Interviewer: How does a binder grip a surface where exposed aromatic and aliphatic side chains lie among amides and carboxylates? That is the problem at this site on a bacterial protein, the capsular polysaccharide assembling protein CapF C-terminal domain-containing protein.

The target sequence is: MHKLGNIEVFESSCNISTVQDGRGAIFTWLPKEPIVEFNMLYFLPNKIRGNHFHPEFVEYFLIVEGSVVMVTKDPQTGKEINMLASKGVCFRTPPFTPHAVHAITDSTCVSLLTKPWDECDKPIIYEDLIEFDSQYKEFIKGINYDPSQNK

The starting minibinder, 82 residues long, is: SRRRRSSGGASPETEELVLKVLDELIEYMKKRGATNLVKVLEMIADGDVNTFKELAEAVKKYPSPEVLEMAWIIFILLKQLM

The predicted pose of the binder on its target:
Amino acid sequence: MHKLGNIEVFESSCNISTVQDGRGAIFTWLPKEPIVEFNMLYFLPNKIRGNHFHPEFVEYFLIVEGSVVMVTKDPQTGKEINMLASKGVCFRTPPFTPHAVHAITDSTCVSLLTKPWDECDKPIIYEDLIEFDSQYKEFIKGINYDPSQNK
Amino acid sequence: SRRRRSSGGASPETEELVLKVLDELIEYMKKRGATNLVKVLEMIADGDVNTFKELAEAVKKYPSPEVLEMAWIIFILLKQLM
């Protein structure tokens, strides 16, 4: 178990054993807080959700199928950090933690909340997270691609 | 099977994950007929593209709307391997 900035990253077995037998398997994640709402999300490839933070709840985000890039800010430097994640990974995002999820493949995810969305005064606050770093800008220049030319 | 990358910037665990993701994306894009994107993704997976300069050359060799639309994802996947 490790962190991406303030986001905790959980493998498929969060302090409880995985059961495998002739019927299949049971994978267990153990949230630290009571869960009071959960949502199933579907992403098409190359689609993004987020660019925000949640002031009033902790969010657990479980990848059920597919692969995504989780993006957040390094709390020490303020710079974008990210990681690739696939099936079985669960993210625990504390309140006031900017994040975005960028799907690579068709993905199915479950979002689990510690407070109902409709009971929040402000469930989300927008914060644009994806900064194109200098290496990406150099790559785009190297392919002679100018986004303004495709308008 | 895909060519393994030499030990460089990425751990074996990260390399394994990236290659698995590339395989899944390649299969998805083959079914949708995104031929040039598949070629670029395969070059990354096979170890034929290992730098952002080489990636730019591959994109220019196999241009398509799909490759440009996926440019950020392609960049991020290669970056994970470096």

Designer: It has to cover the greasy groups without stranding the polar ones away from water or a partner. All structures and effects discussed here are computed predictions, and real binding may differ. Each round mutates the template, meaning the best binder so far.

Interviewer: The first round makes Phe75Tyr and Gln80His in helix 4. Phe75 rests against the target's Gln135, Tyr136 and Phe139, while Gln80 grazes its Asn82. What happens?

Designer: Predicted binding is about the same, so the template stays. Tyr75 adds a hydrogen bond to target Asp133, and His80 one to Asn82. Binder Val21 loses target Leu84, which may offset these gains.

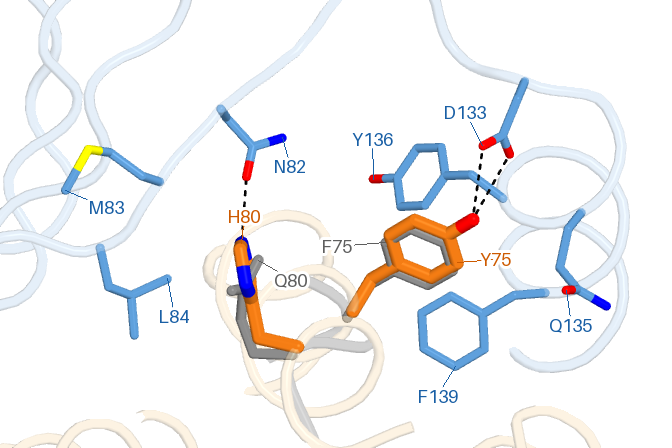
Phe75Tyr and Gln80His, with old side chains gray, new ones orange, and target residues including Asn82 and Asp133 blue. The close-ups each come from a single predicted structure, whose polar contacts are dashed; the text counts only contacts that most of the models share.

Interviewer: What about Phe75Gln with Ala71Gly? Ala71 lightly brushes target Tyr136, Phe139 and Ile140.

Designer: The predicted effect is strongly negative. Gln75 holds only Tyr136 on the target. Losing the ring probably uncovers hydrophobic surface, and glycine may also loosen the helix.

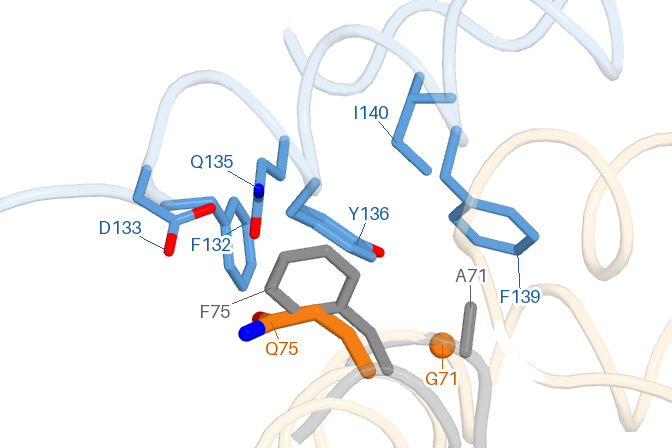
Phe75Gln and Ala71Gly beside target Tyr136, Phe139 and Ile140.

Interviewer: And Phe75Leu with Ile73Met, where the isoleucine lies against target His102 and Ile104?

Designer: That underperforms badly in silico. Met73 keeps both partners, but Leu75 misses target Gln135, and binder Trp72 loses target Ile130. Hydrophobicity alone may be insufficient at 75, though methionine could share the blame.

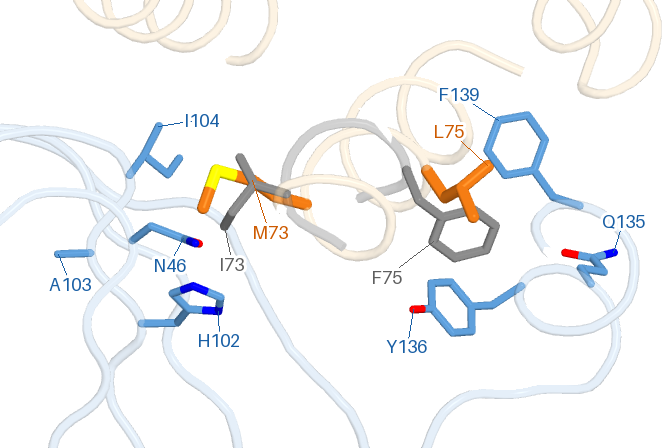
Ile73Met and Phe75Leu with target His102, Ile104, Tyr136 and Phe139.

Interviewer: In helix 3, Phe52 touches target Gln135 and Leu55 touches target Phe139. How do Phe52Tyr and Leu55Trp fare?

Designer: The pair is predicted to bind far worse. Trp55 still meets Phe139, but Tyr52 finds no stable partner, and binder Ala56 and Lys60 lose contacts. The added bulk may displace this helix.

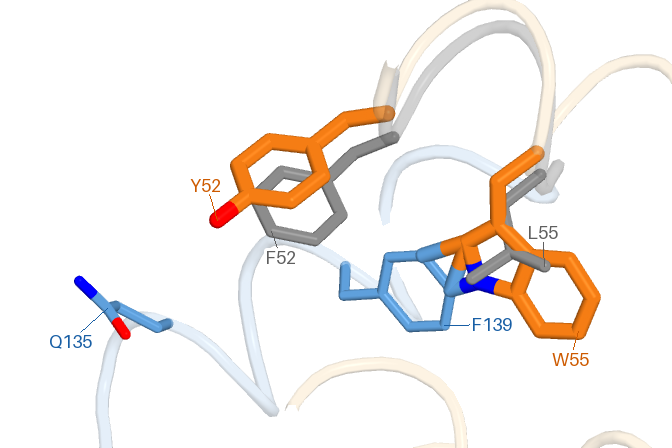
Phe52Tyr and Leu55Trp near target Gln135 and Phe139.

Interviewer: Next come Ala56Lys in helix 3 and Met70Trp in helix 4. The alanine sits on target Phe139, the methionine on target Asn46.

Designer: This outperforms the template in silico and replaces it. Lys56 lies along target Phe139 and Ile143 and hydrogen-bonds to the backbone of Glu138 and Lys141. Trp70 spreads over target Pro45, Asn46 and Ile104. The wider coverage plausibly outweighs contacts lost by binder Lys60 and Trp72.

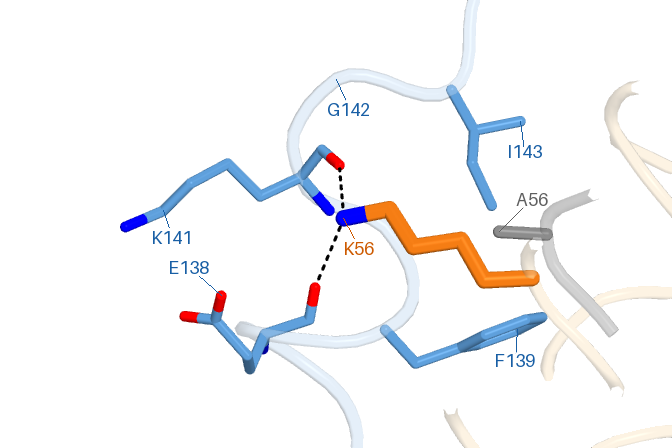
Ala56Lys with target Glu138, Phe139, Lys141 and Ile143.

Interviewer: From there, what do Trp70Val and Phe75Trp do? Trp70 covers that Pro45 patch, and Phe75 now touches target Asp133 besides its earlier partners.

Designer: They have a large negative predicted effect. Val70 reaches only target Asn46, Trp75 misses Asp133, and binder Lys56 loses its hydrogen bonds to the target. Valine may be too small, tryptophan too large, or both.

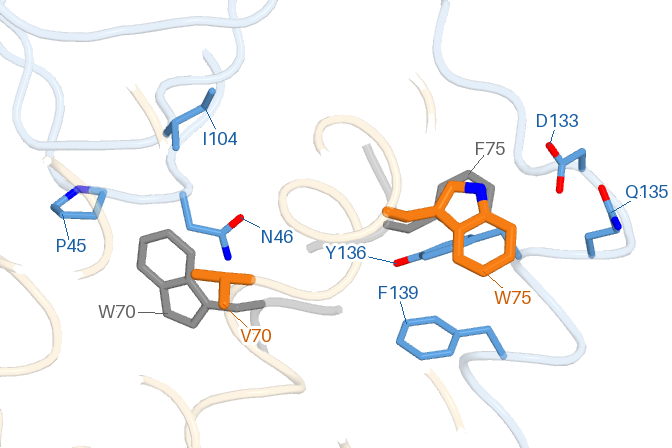
Trp70Val and Phe75Trp with target Pro45, Asn46, Ile104 and Tyr136.

Interviewer: Leu68Asp and Trp72Lys put charges into helix 4. Leu68 contacts target Tyr145, and Trp72 nestles among target Val69, Val71, His102, Phe132 and Tyr136.

Designer: The predicted effect is neutral, and neither is kept. Lys72 forms a salt bridge with target Glu80, and Asp68 hydrogen-bonds to the backbone of Tyr145. These polar links may compensate for the lost ring packing.

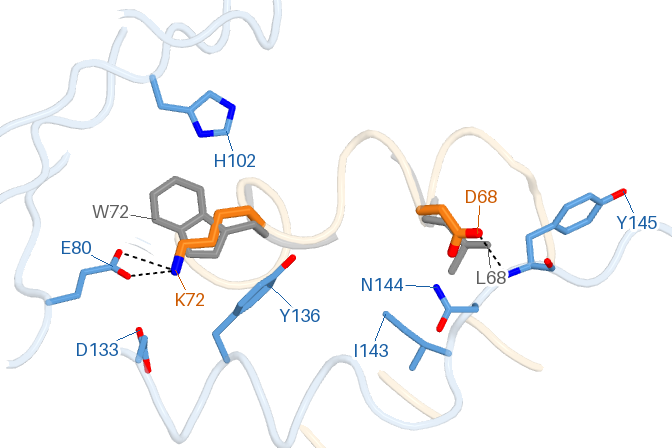
Trp72Lys and Leu68Asp with target Glu80, Tyr136 and Tyr145.

Interviewer: What of Leu17Ala and Lys56Val? Leu17, in helix 1, leans on target Leu84, and Lys56 holds the target backbone around Phe139.

Designer: Predicted binding hardly moves, leaving the template unchanged. Ala17 only skims Leu84, while Val56 fits against target Phe139, Gly142 and Ile143. The lysine's hydrogen bonds therefore seem dispensable, although a new bond from binder Gln80 to target Asn82 may mask a cost.

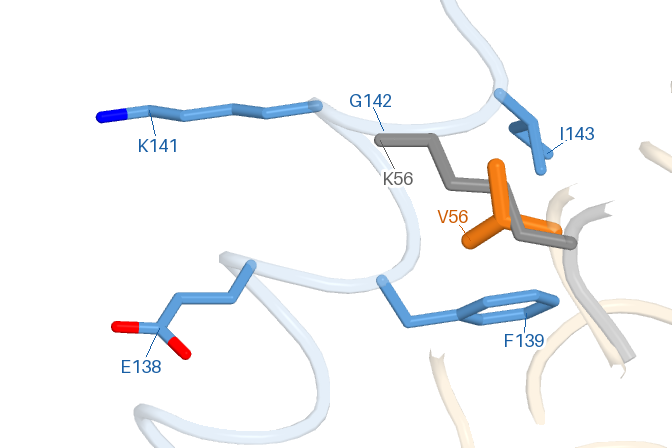
Lys56Val beside target Phe139, Gly142 and Ile143.

Interviewer: Phe52Asp and Phe75Tyr change two rings that both touch target Gln135. What is the result?

Designer: The variant is predicted to bind much worse. It cannot be placed reliably on the target, so there are no contacts to interpret. Since Tyr75 is tolerated in the first round, suspicion falls on the aspartate.

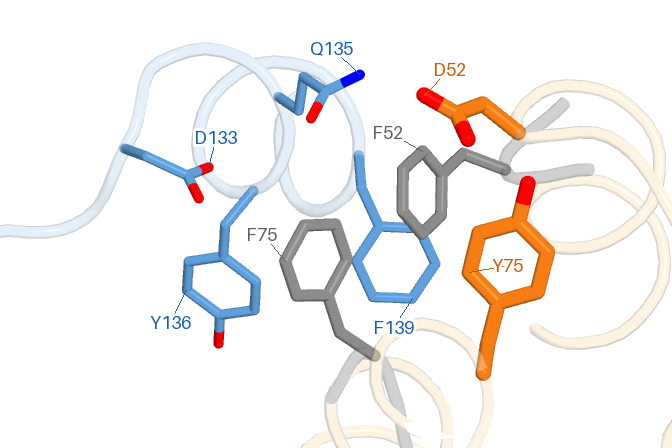
Phe52Asp and Phe75Tyr, laid onto the template's pose, near target Asp133, Gln135 and Phe139.

Interviewer: And Phe52Gln, at that same Gln135 contact, with Val18Leu? Val18 just reaches target Leu84.

Designer: It underperforms in silico. Leu18 stays peripheral, Gln52 hydrogen-bonds to Gln135, and binder Lys56 loses its bond to target Lys141. A polar link, competing with water, may be a poor exchange for the ring.

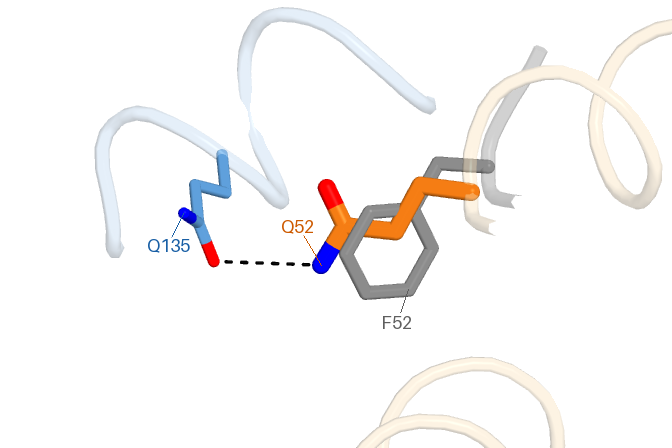
Phe52Gln beside target Gln135.

Interviewer: How about Leu55Phe with Phe75Tyr? Both old side chains lie against target Phe139.

Designer: This is predicted to bind better and becomes the template. Phe55 spans target Phe139 and Ile143, contacts that binder Val59 gives up. Tyr75 retains ring packing and hydrogen-bonds to target Asp133 and Gln135. The tyrosine brings no net gain alongside His80, so Phe55 or the combination may be responsible.

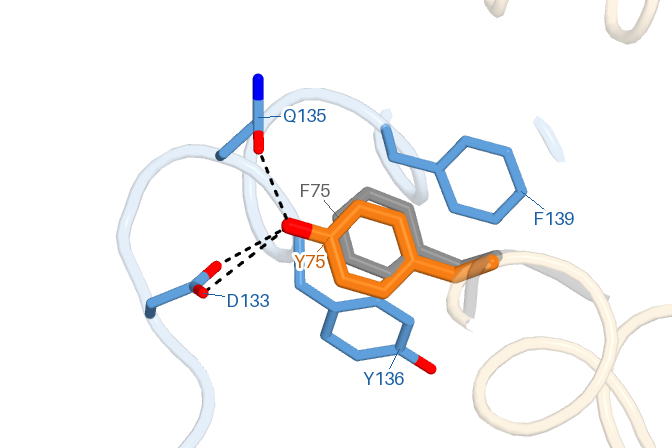
Phe75Tyr among target Asp133, Gln135, Tyr136 and Phe139.

Interviewer: In this template Lys79 hydrogen-bonds to target Gln135, and Val18 still grazes target Leu84. What follows from Val18Arg and Lys79Tyr?

Designer: The predicted effect is negative. Arg18 settles on Leu84 and Tyr79 on Gln135, without the hydrogen bond. Losing that bond, or a positive charge near target Asp133, could be the cost.

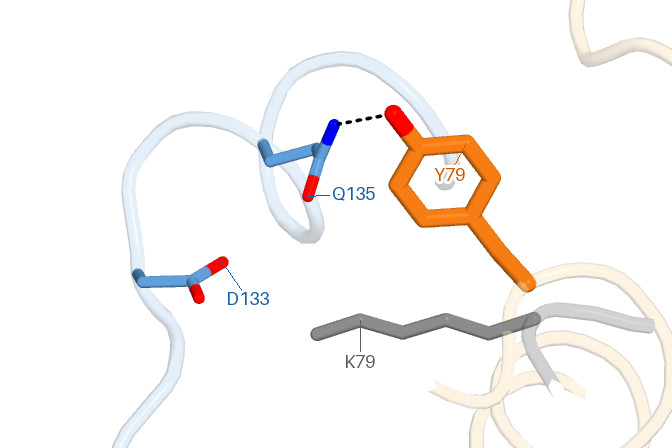
Lys79Tyr near target Asp133 and Gln135.

Interviewer: Now take Leu25Ala and Tyr75Phe. Leu25 skims target Ile104 and Thr105, while Tyr75 bonds to target Asp133 and Gln135.

Designer: Together they are predicted to bind worse. Phe75 keeps the packing but cannot make those bonds, and Ala25 brushes only Thr105. The hydroxyl may matter, but its effect is not isolated.

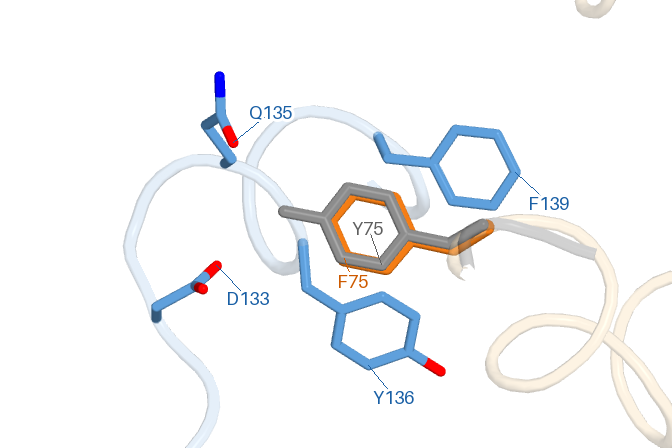
Tyr75Phe with target Asp133, Gln135, Tyr136 and Phe139.

Interviewer: What comes of Pro65Tyr and Ile76Asn? Pro65, in a loop, rests on target Tyr145, and Ile76, in helix 4, makes light contact with target Val69 and Asn82.

Designer: The predicted effect is sharply negative. Tyr65 stays on Tyr145 and Asn76 hydrogen-bonds to Asn82, while binder Lys79 loses its bond to target Gln135. These changes hardly explain so large a drop; perhaps the loop needs proline's rigidity, or position 76 a nonpolar side chain.

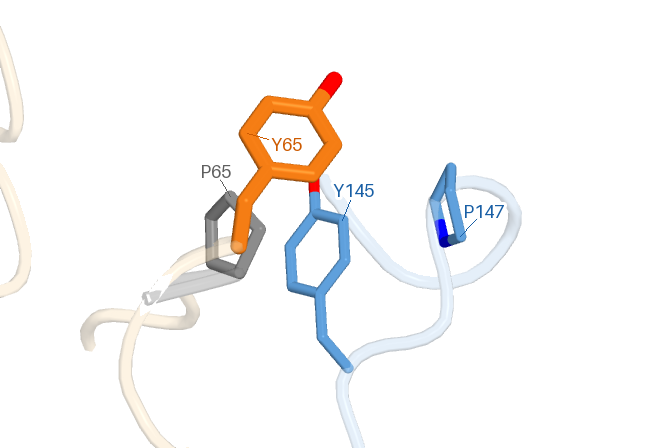
Pro65Tyr near target Tyr145 and Pro147.

Interviewer: What if Leu25Ala, in helix 1, comes with Glu69Gln in helix 4? Glu69 makes a backbone hydrogen bond to target Asn46.

Designer: That underperforms in silico. Gln69 preserves the bond and Ala25 again just grazes target Thr105, so the contacts offer little explanation. Both variants carrying Leu25Ala decline, and it might account for both.

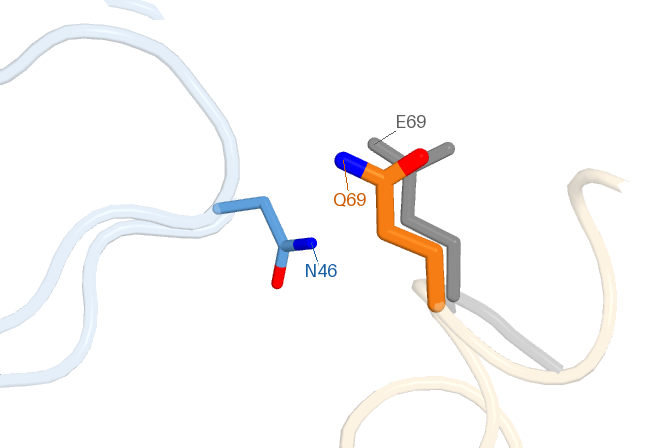
Glu69Gln beside target Asn46.

Interviewer: And Val67Ser with Ile74Tyr, both in helix 4? Val67 sits against target Ile143, and Ile74 only just reaches target Phe139.

Designer: This variant is predicted to bind worse, so the template stays. Ser67 scarcely meets Ile143, Tyr74 gains no firmer hold on Phe139, and binder Trp70 and Lys79 lose their contacts with target Ile104 and Gln135, respectively. A small polar serine probably covers isoleucine poorly, and the bulky tyrosine may shift the helix.

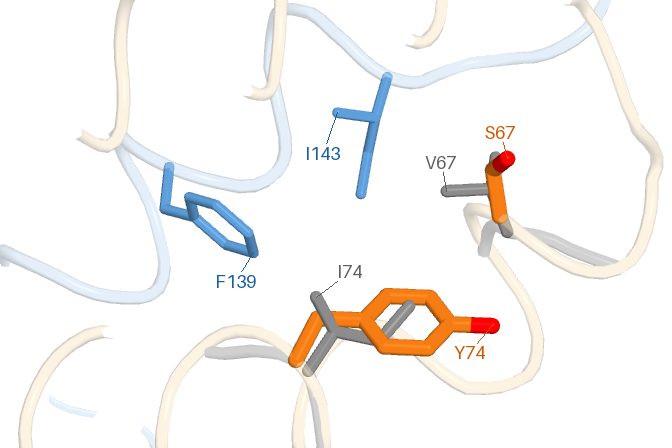
Val67Ser and Ile74Tyr near target Phe139 and Ile143.

Interviewer: Which design is best overall?

Designer: The one carrying Leu55Phe, Ala56Lys, Met70Trp and Phe75Tyr. It is predicted to bind better than the starting design, and its interface is modelled with confidence.

Its sequence is: SRRRRSSGGASPETEELVLKVLDELIEYMKKRGATNLVKVLEMIADGDVNTFKEFKEAVKKYPSPEVLEWAWIIYILLKQLM

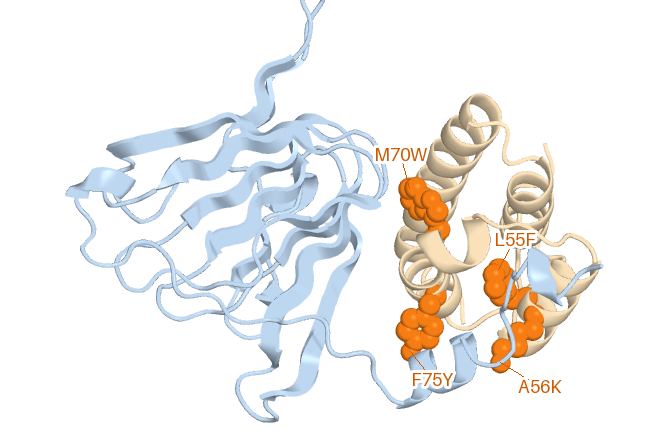
The final complex, target pale blue and binder pale orange, with Leu55Phe, Ala56Lys, Met70Trp and Phe75Tyr as orange spheres.

Interviewer: So what does this target want from a binder?

Designer: With mutations made in pairs, each position's role is an inference, but the predictions favor well-fitted rings edged by polar contacts. In binder helix 3, that means phenylalanine at 52 and 55 around target Phe139, and lysine or valine at 56 reaching target Ile143. In helix 4, they favor tryptophan at 70 over target Pro45 and Ile104, and tyrosine, or else phenylalanine, at 75 against target Tyr136 and Phe139, with Lys79 bonding to target Gln135. Binder Trp72 packs widely, though lysine is tolerated there alongside Asp68, and Val21 and Ile73 help cover target Ile104.

The predictions disfavor variants with tyrosine, glutamine or aspartate at binder position 52, tryptophan at 55, valine at 70, or glutamine, leucine or tryptophan at 75. They also suggest keeping binder Leu25, Pro65, Val67 and Ile76, and avoiding the assumption that a new hydrogen bond repays the loss of a nonpolar side chain.